# Mutating a nanobody against a BetR N-terminal domain protein

Our target is the transcription regulator BetR N-terminal domain-containing protein from Nocardioidaceae.

Target sequence: MLVGMNTFHAAAEAVAGEVRAEMARQRKTQAELATILGTTTATAGRRLDGSVPFDVVELCMVAGWLGTSPDRFTATLPTVAAS

Starting nanobody, numbered sequentially along the chain: QVQLVESGGGLVQPGGSLRLSCAASGFSIKDYIMSWVRQAPGEGFEWVSSIYEADRTFDGDSAKGRFTTSRDDAKNTLYLQMSNLQPEDTGVYYCATLGRAREDHASGSWGQGTQVTVSS

Predicted structure:
């Protein structure tokens, strides 16, 4: 069982899912995401379907655009915060 | 050899001002979306602002009305003018790049950060 590799792919898909959910709540479109990221709608779509993960810069910009923090989209991921 | 070097941080009292700089080398900032991102101790990253083509900016909620992002393409330098600083603005401030394509050689680059501390 390759827990580390499953965690990596699951993280990208989970982040994409949280971004899609928040965009849906705010009625934001894939085209608007493409504008914020300075890219094409096809490239934005690959972020949203999780096939290409958001990098940290992209996620920070998306979170700011949606009025929240990147932590909202990574809540299901392991954290480095002290416990 | 892509490099981003932030500077201008320091200790200020509440209500104070700072101007941060990000000197870039190895690429031309005019070809990238340039961003300021910050991180408070024990917290995640918070997007502060981005600057696009034709100096269009998009500011995060914490920056609106208090911070101004600008750049000087001839000096290859990004700036953040901060005013009315509060303790909640304490953190490490990074500049970062986003290119049009993932393979742009400077896309996704970060500086080492500069510390801003707002304390009475």
């Amino acid at each position: 069982m390759l827990v580390g590799m499953n965690t990596f792919h699951a993280a990208a898909e989970a982040v994409a899912g949280e971004v899609r959910a928040e965009m849906a709540r705010q009625r934001k479109t894939q085209a608007e995401l493409a504008t914020i990221l300075g890219t094409t709608t096809a490239t934005a779509g690959r972020r949203l379907d999780g096939s290409v993960p958001f990098d940290v810069v992209e996620l920070c910009m998306v979170a700011g655009w949606l009025g929240t923090s990147p932590d909202r989209f990574t809540a299901t991921l392991p954290t480095v915060a002290a416990s | 050899q892509v490099q981003l070097v932030e500077s201008g941080g320091g200790l200020v009292q509440p209500g104070g001002s700072l101007r941060l700089s990000c000197a870039a080398s190895g690429f031309s900032i005019k070809d990238y979306i340039m961003s300021w991102v910050r991180q408070a101790p024990g917290e995640g990253f918070e997007w502060v602002s981005s600057i696009y083509e034709a100096d269009r900016t998009f500011d995060g909620d914490s920056a609106k009305g208090r911070f101004t992002t600008s750049r000087d393409d001839a000096k290859n330098t990004l700036y953040l003018q901060m005013s009315n600083l509060q303790p909640e603005d304490t953190g490490v401030y990074y500049c970062a790049t986003l290119g049009r394509a993932r393979e742009d050689h400077a896309s996704g680059s970060w500086g080492q950060g500069t510390q801003v501390t707002v304390s009475s």

Every structure and binding outcome here is a computer prediction, not a measurement.

## Y52L + G108S

Carrying Y52L + G108S, the nanobody is probably a weaker binder than the starting design. Originally, Y52 in CDR2 hydrogen-bonds to the backbone of target I36, while G108 in CDR3 grazes target V57. Leucine cannot make that bond, but the variant has no reliable pose to inspect, and we set it aside.

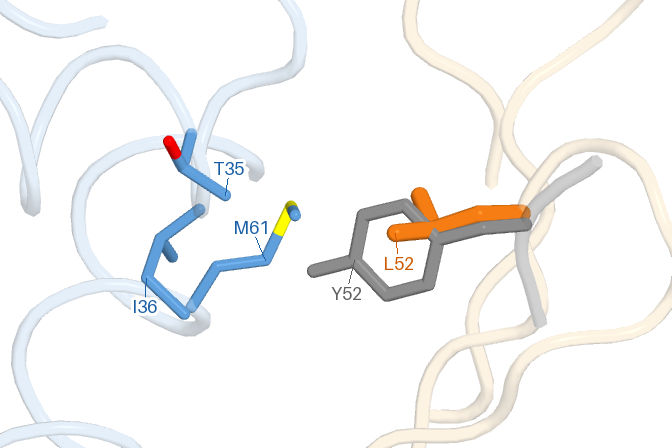
Y52L, overlaid on the earlier pose near target T35, I36 and M61, with the old side chain gray, the new one orange and target residues blue. In every panel, a dashed line is a polar contact in that particular model; the text goes by what most predictions agree on, which may be fewer bonds.

## G108S

For G108S alone, the prediction is improved binding over the starting design. Serine packs against target V57 and hydrogen-bonds to target D55 through its backbone and its hydroxyl, a natural partner for a carboxylate. Nearby, the binder's H105 gains contact with target V52, and its A106 with target D55. We keep G108S, and can infer that Y52L was the liability in the pair.

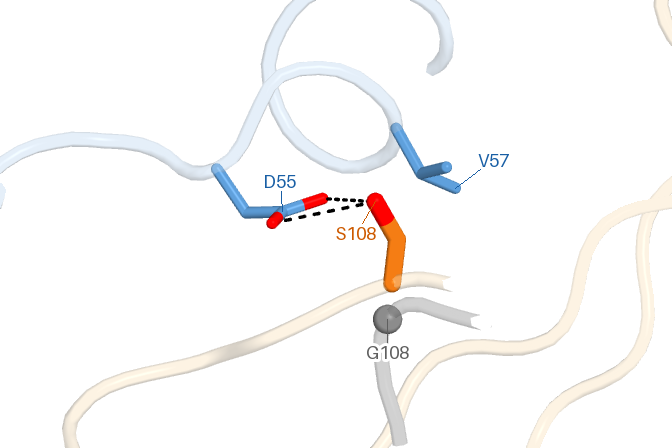
G108S beside target D55 and V57.

## L98R

Versus the best design so far, L98R is predicted to bind far worse. In CDR3, the leucine lies against target D55, V57 and E58. Arginine forms a salt bridge with E58, but gives up D55 and V57 and brings its positive charge near target R47. The lost packing and the repulsion plausibly outweigh the salt bridge.

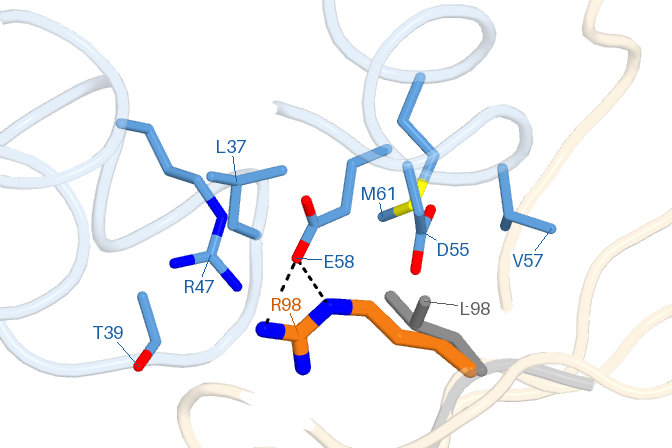
L98R among target residues including R47, D55, V57 and E58.

## I33G + Y52L

Against the best design so far, the I33G + Y52L variant loses heavily on predicted affinity. I33 in CDR1 only brushes target L37, G38 and M61, and glycine makes no lasting contact. At binder position 52, leucine retains the tyrosine's packing on target I36 and G38, but loses M61 and the hydrogen bond to the I36 backbone. Either mutation could contribute.

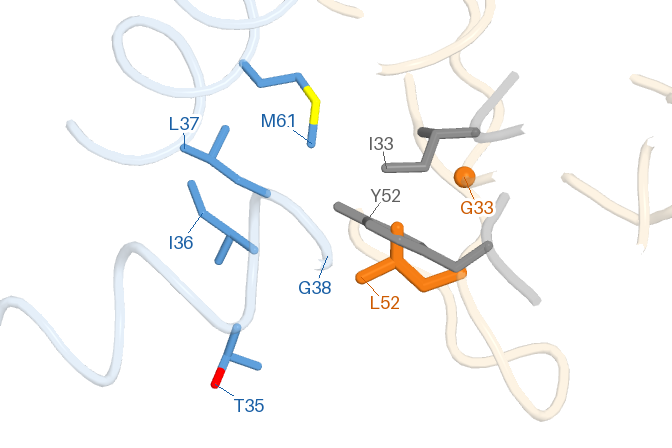
I33G + Y52L near target I36, L37, G38 and M61.

## I33E + Y52G

I33E + Y52G seems to diminish predicted affinity sharply. No trustworthy pose emerges, so we can only reason from the old contacts. Glycine removes the ring and hydroxyl that engage target I36, while glutamate puts a charge where the binder faces nonpolar target L37 and M61.

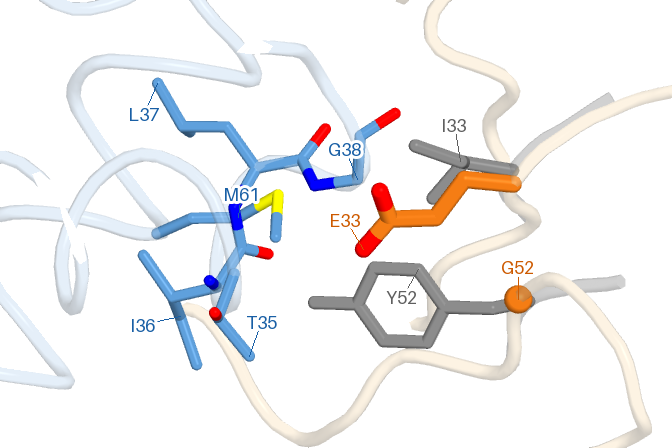
I33E + Y52G near target I36, L37, G38 and M61.

## G99R

With G99R, we probably have a stronger binder than the best design so far. Yet neither glycine nor arginine at this CDR3 position steadily touches the target. Instead, the neighboring R100 gains a hydrogen bond to the backbone of target G38 and packs against target T39. Perhaps replacing a flexible glycine helps position the loop. We carry G99R forward alongside G108S.

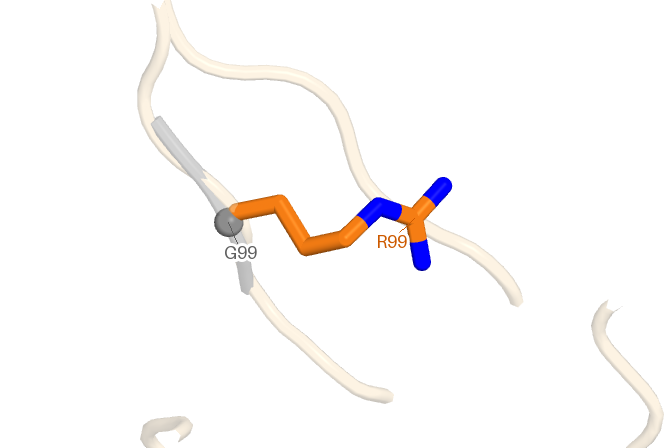
G99R, with no target residue close enough to draw.

## S108R

For S108R, the computed call is greatly weakened binding relative to the best design so far. You might expect arginine to pair with target D55, but it merely skims D55 and V56. The serine's hydrogen bonds and its packing on target V57 disappear. This site appears to reward a short, well-placed donor more than an opposite charge.

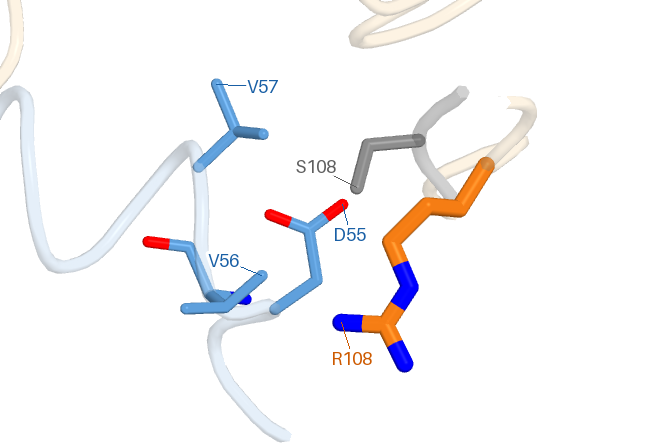
S108R beside target D55, V56 and V57.

## D104Y

Compared with the best design so far, D104Y is expected to bind about equally well. This CDR3 aspartate packs against and hydrogen-bonds to target T43, and forms a salt bridge with target R46. Tyrosine keeps only the bond from its own backbone to target R47, which suggests the side-chain contacts add little overall. Without a gain, D104 stays.

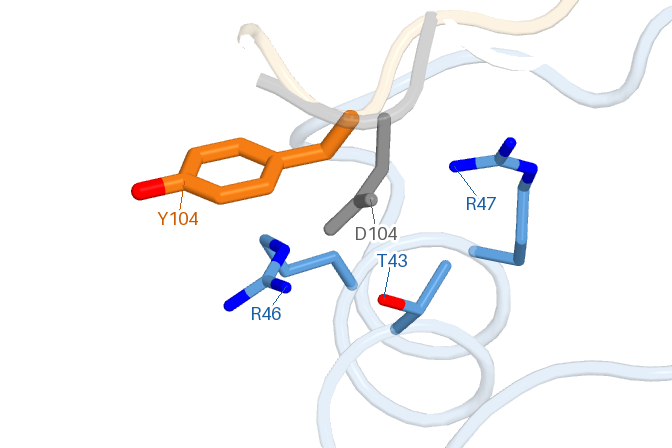
D104Y near target T43, R46 and R47.

## F58Y

The F58Y variant roughly ties the best design so far on modelled affinity. In CDR2, phenylalanine rests on target T35 and I36. Tyrosine holds on to I36 alone, and its hydroxyl finds no hydrogen-bond partner on the target. We do not adopt it.

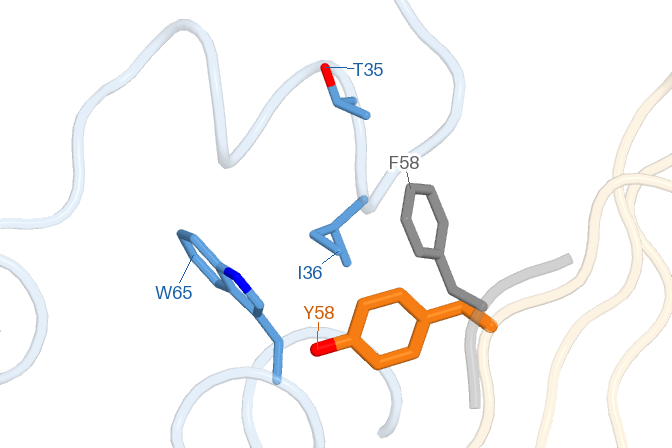
F58Y near target T35, I36 and W65.

## Y52N + D104S

Y52N + D104S appears to cut predicted affinity substantially. Asparagine loses the tyrosine's hold on target I36, G38 and M61. Serine at binder position 104 gives up target T43, trades the salt bridge with target R46 for a hydrogen bond, and keeps its backbone bond to target R47. Since D104Y was tolerated, Y52N is the likelier cause, though it is not tested alone.

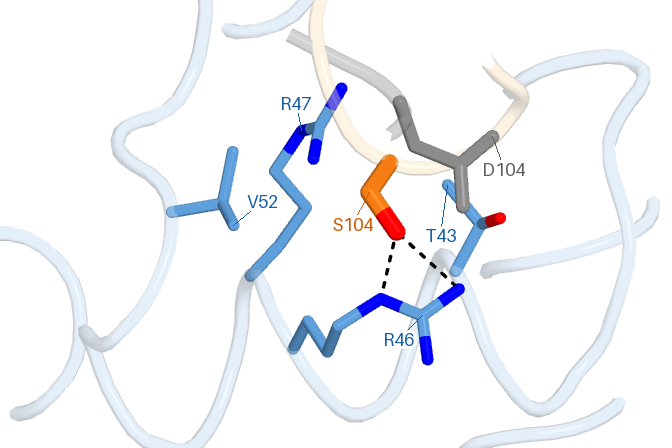
D104S near target T43, R46, R47 and V52.

## S107R

Carrying S107R, the nanobody probably binds much like the best design so far. Serine and arginine at this CDR3 position each make only glancing contact with target D55. The added charge yields no salt bridge, and we stay with serine.

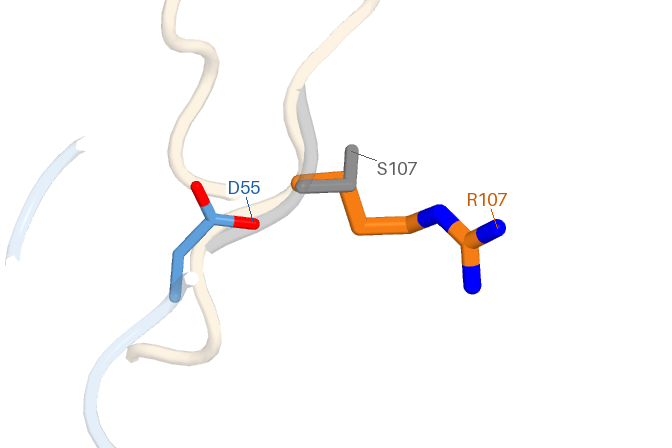
S107R beside target D55.

## D55N + S108G

For D55N + S108G, predicted binding falls well below the best design so far. The binder's own position 55, in CDR2, has no steady target contact as aspartate or asparagine. Restoring glycine at 108 removes the hydrogen bonds to target D55 and the packing on target V57. That probably explains the drop, given the earlier gain from G108S.

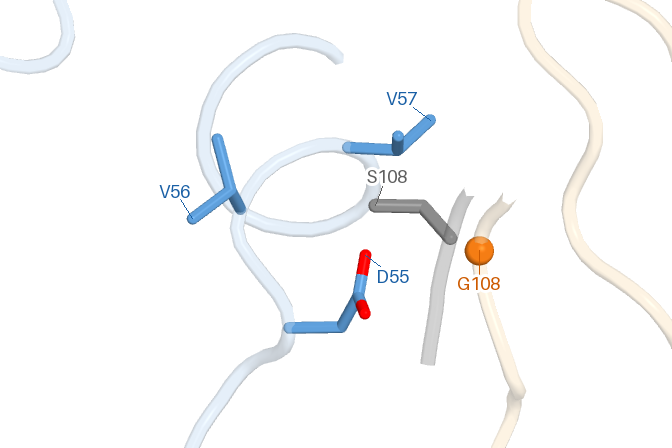
S108G beside target D55, V56 and V57.

## S35K

Versus the best design so far, S35K is predicted to bind much worse. This CDR1 serine sits just within reach of target V57 and M61. Lysine gives no dependable pose, but a long, charged side chain may simply not fit against those hydrophobic residues.

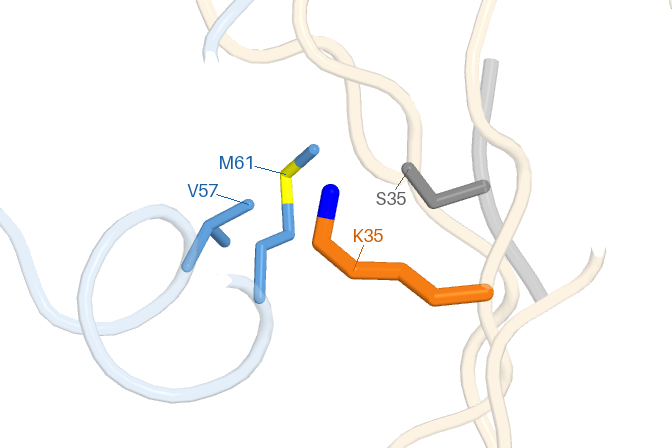
S35K near target V57 and M61.

## S50V + S108Y

Against the best design so far, the S50V + S108Y variant loses by a wide margin on computed affinity. S50 in CDR2 lightly touches target M61, and S108 holds target D55 and V57. Both replacements add bulk, which could crowd the interface, but the modelled complex is too uncertain to show this or to separate their effects.

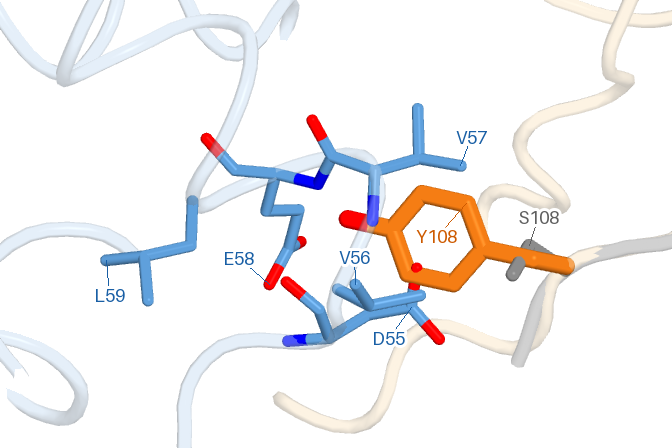
S108Y, overlaid on the earlier pose near target D55, V56, V57, E58 and L59.

## D55G + F58Q

D55G + F58Q seems to enhance predicted affinity over the best design so far. Binder position 55 remains out of steady contact, and glutamine at 58 keeps the packing on target I36 while losing T35. Between them, the binder's R56 gains a hydrogen bond to the backbone of target T35. CDR2 may settle differently, though we cannot credit either mutation alone. We carry both forward.

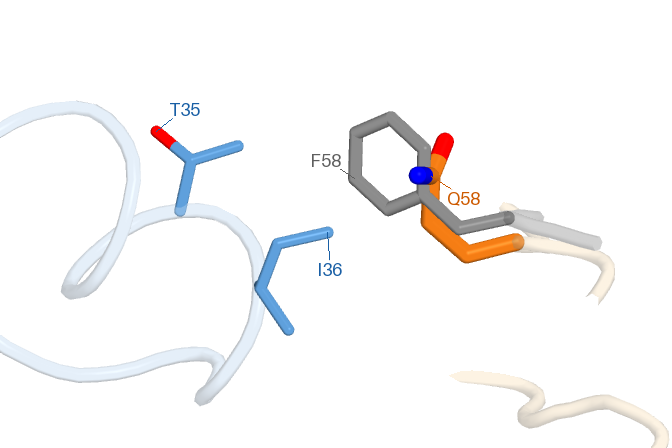
F58Q beside target T35 and I36.

## R56M

For R56M, the prediction is essentially unchanged binding relative to the best design so far. Methionine loses the hydrogen bond to target T35, while the binder's framework W47 picks up contact with target I36. Either this compensates, or the bond matters little and does not by itself explain the previous gain. We keep R56.

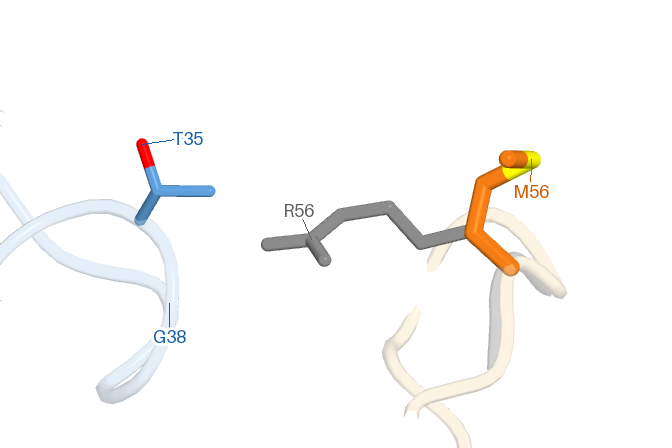
R56M near target T35 and G38.

## R100G

Compared with the best design so far, R100G is expected to bind worse. This CDR3 arginine hydrogen-bonds to the backbones of target L37 and G38, packs on target T39 and forms a salt bridge with target E58, despite lying near the like charge of target R47. Glycine just grazes R47. The binder's A101 and E103 gain backbone hydrogen bonds to target T39 and R47, respectively, but apparently cannot make up the loss.

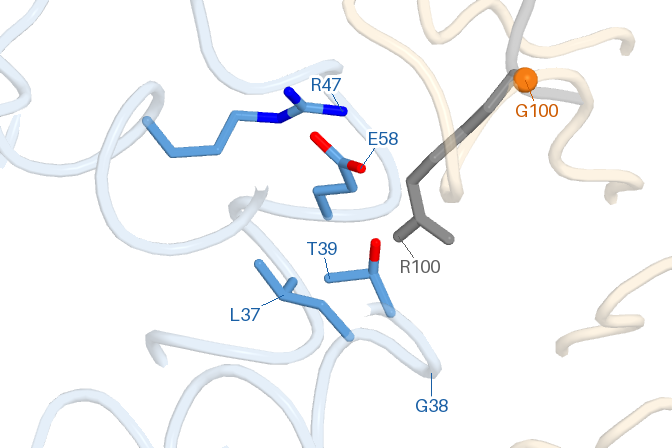
R100G among target L37, G38, T39, R47 and E58.

## What this target wants

The best design overall combines D55G + F58Q + G99R + G108S. It has a confidently modelled interface and is predicted to bind far better than the starting nanobody.

Final sequence: QVQLVESGGGLVQPGGSLRLSCAASGFSIKDYIMSWVRQAPGEGFEWVSSIYEAGRTQDGDSAKGRFTTSRDDAKNTLYLQMSNLQPEDTGVYYCATLRRAREDHASSSWGQGTQVTVSS

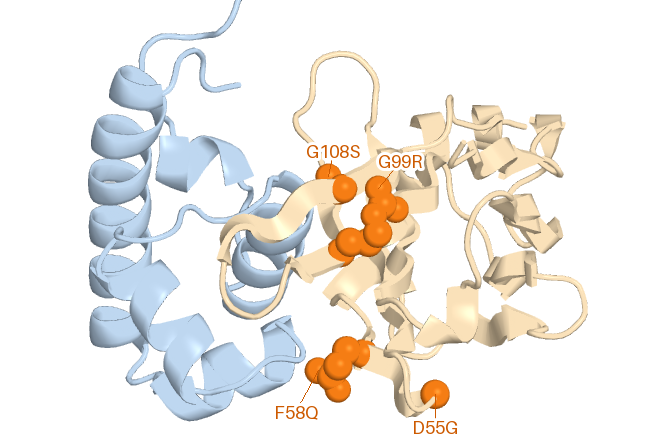
The final complex, with the target pale blue, the binder pale orange and side chains that differ from the start as orange spheres.

The predictions favor a hydrophobic core with well-placed hydrogen bonds around it. In the binder's framework, V37, F45 and W47 meet target C60, W47 also covers target M61 and G64, and W110 lies on target V56 and V57. We see these contacts in the model, but no variant mutates those framework residues.

In the binder's loops, the predictions favor tyrosine at 52, packing on target I36, G38 and M61 while bonding to the I36 backbone. They favor leucine over arginine at 98, arginine at 100 to reach target L37, G38 and E58, and a small hydroxyl side chain at 108 for target D55. Arginine at 99 seems to help indirectly, and glycine at 55 with glutamine at 58 helps as a pair. Positions 56, 104 and 107 tolerate the single mutations tried.

What the predictions disfavor is replacing the binder's Y52, stripping the side chain from R100 or S108, and putting long, positively charged side chains at 35, 98 or 108, even where an acidic target residue is close by.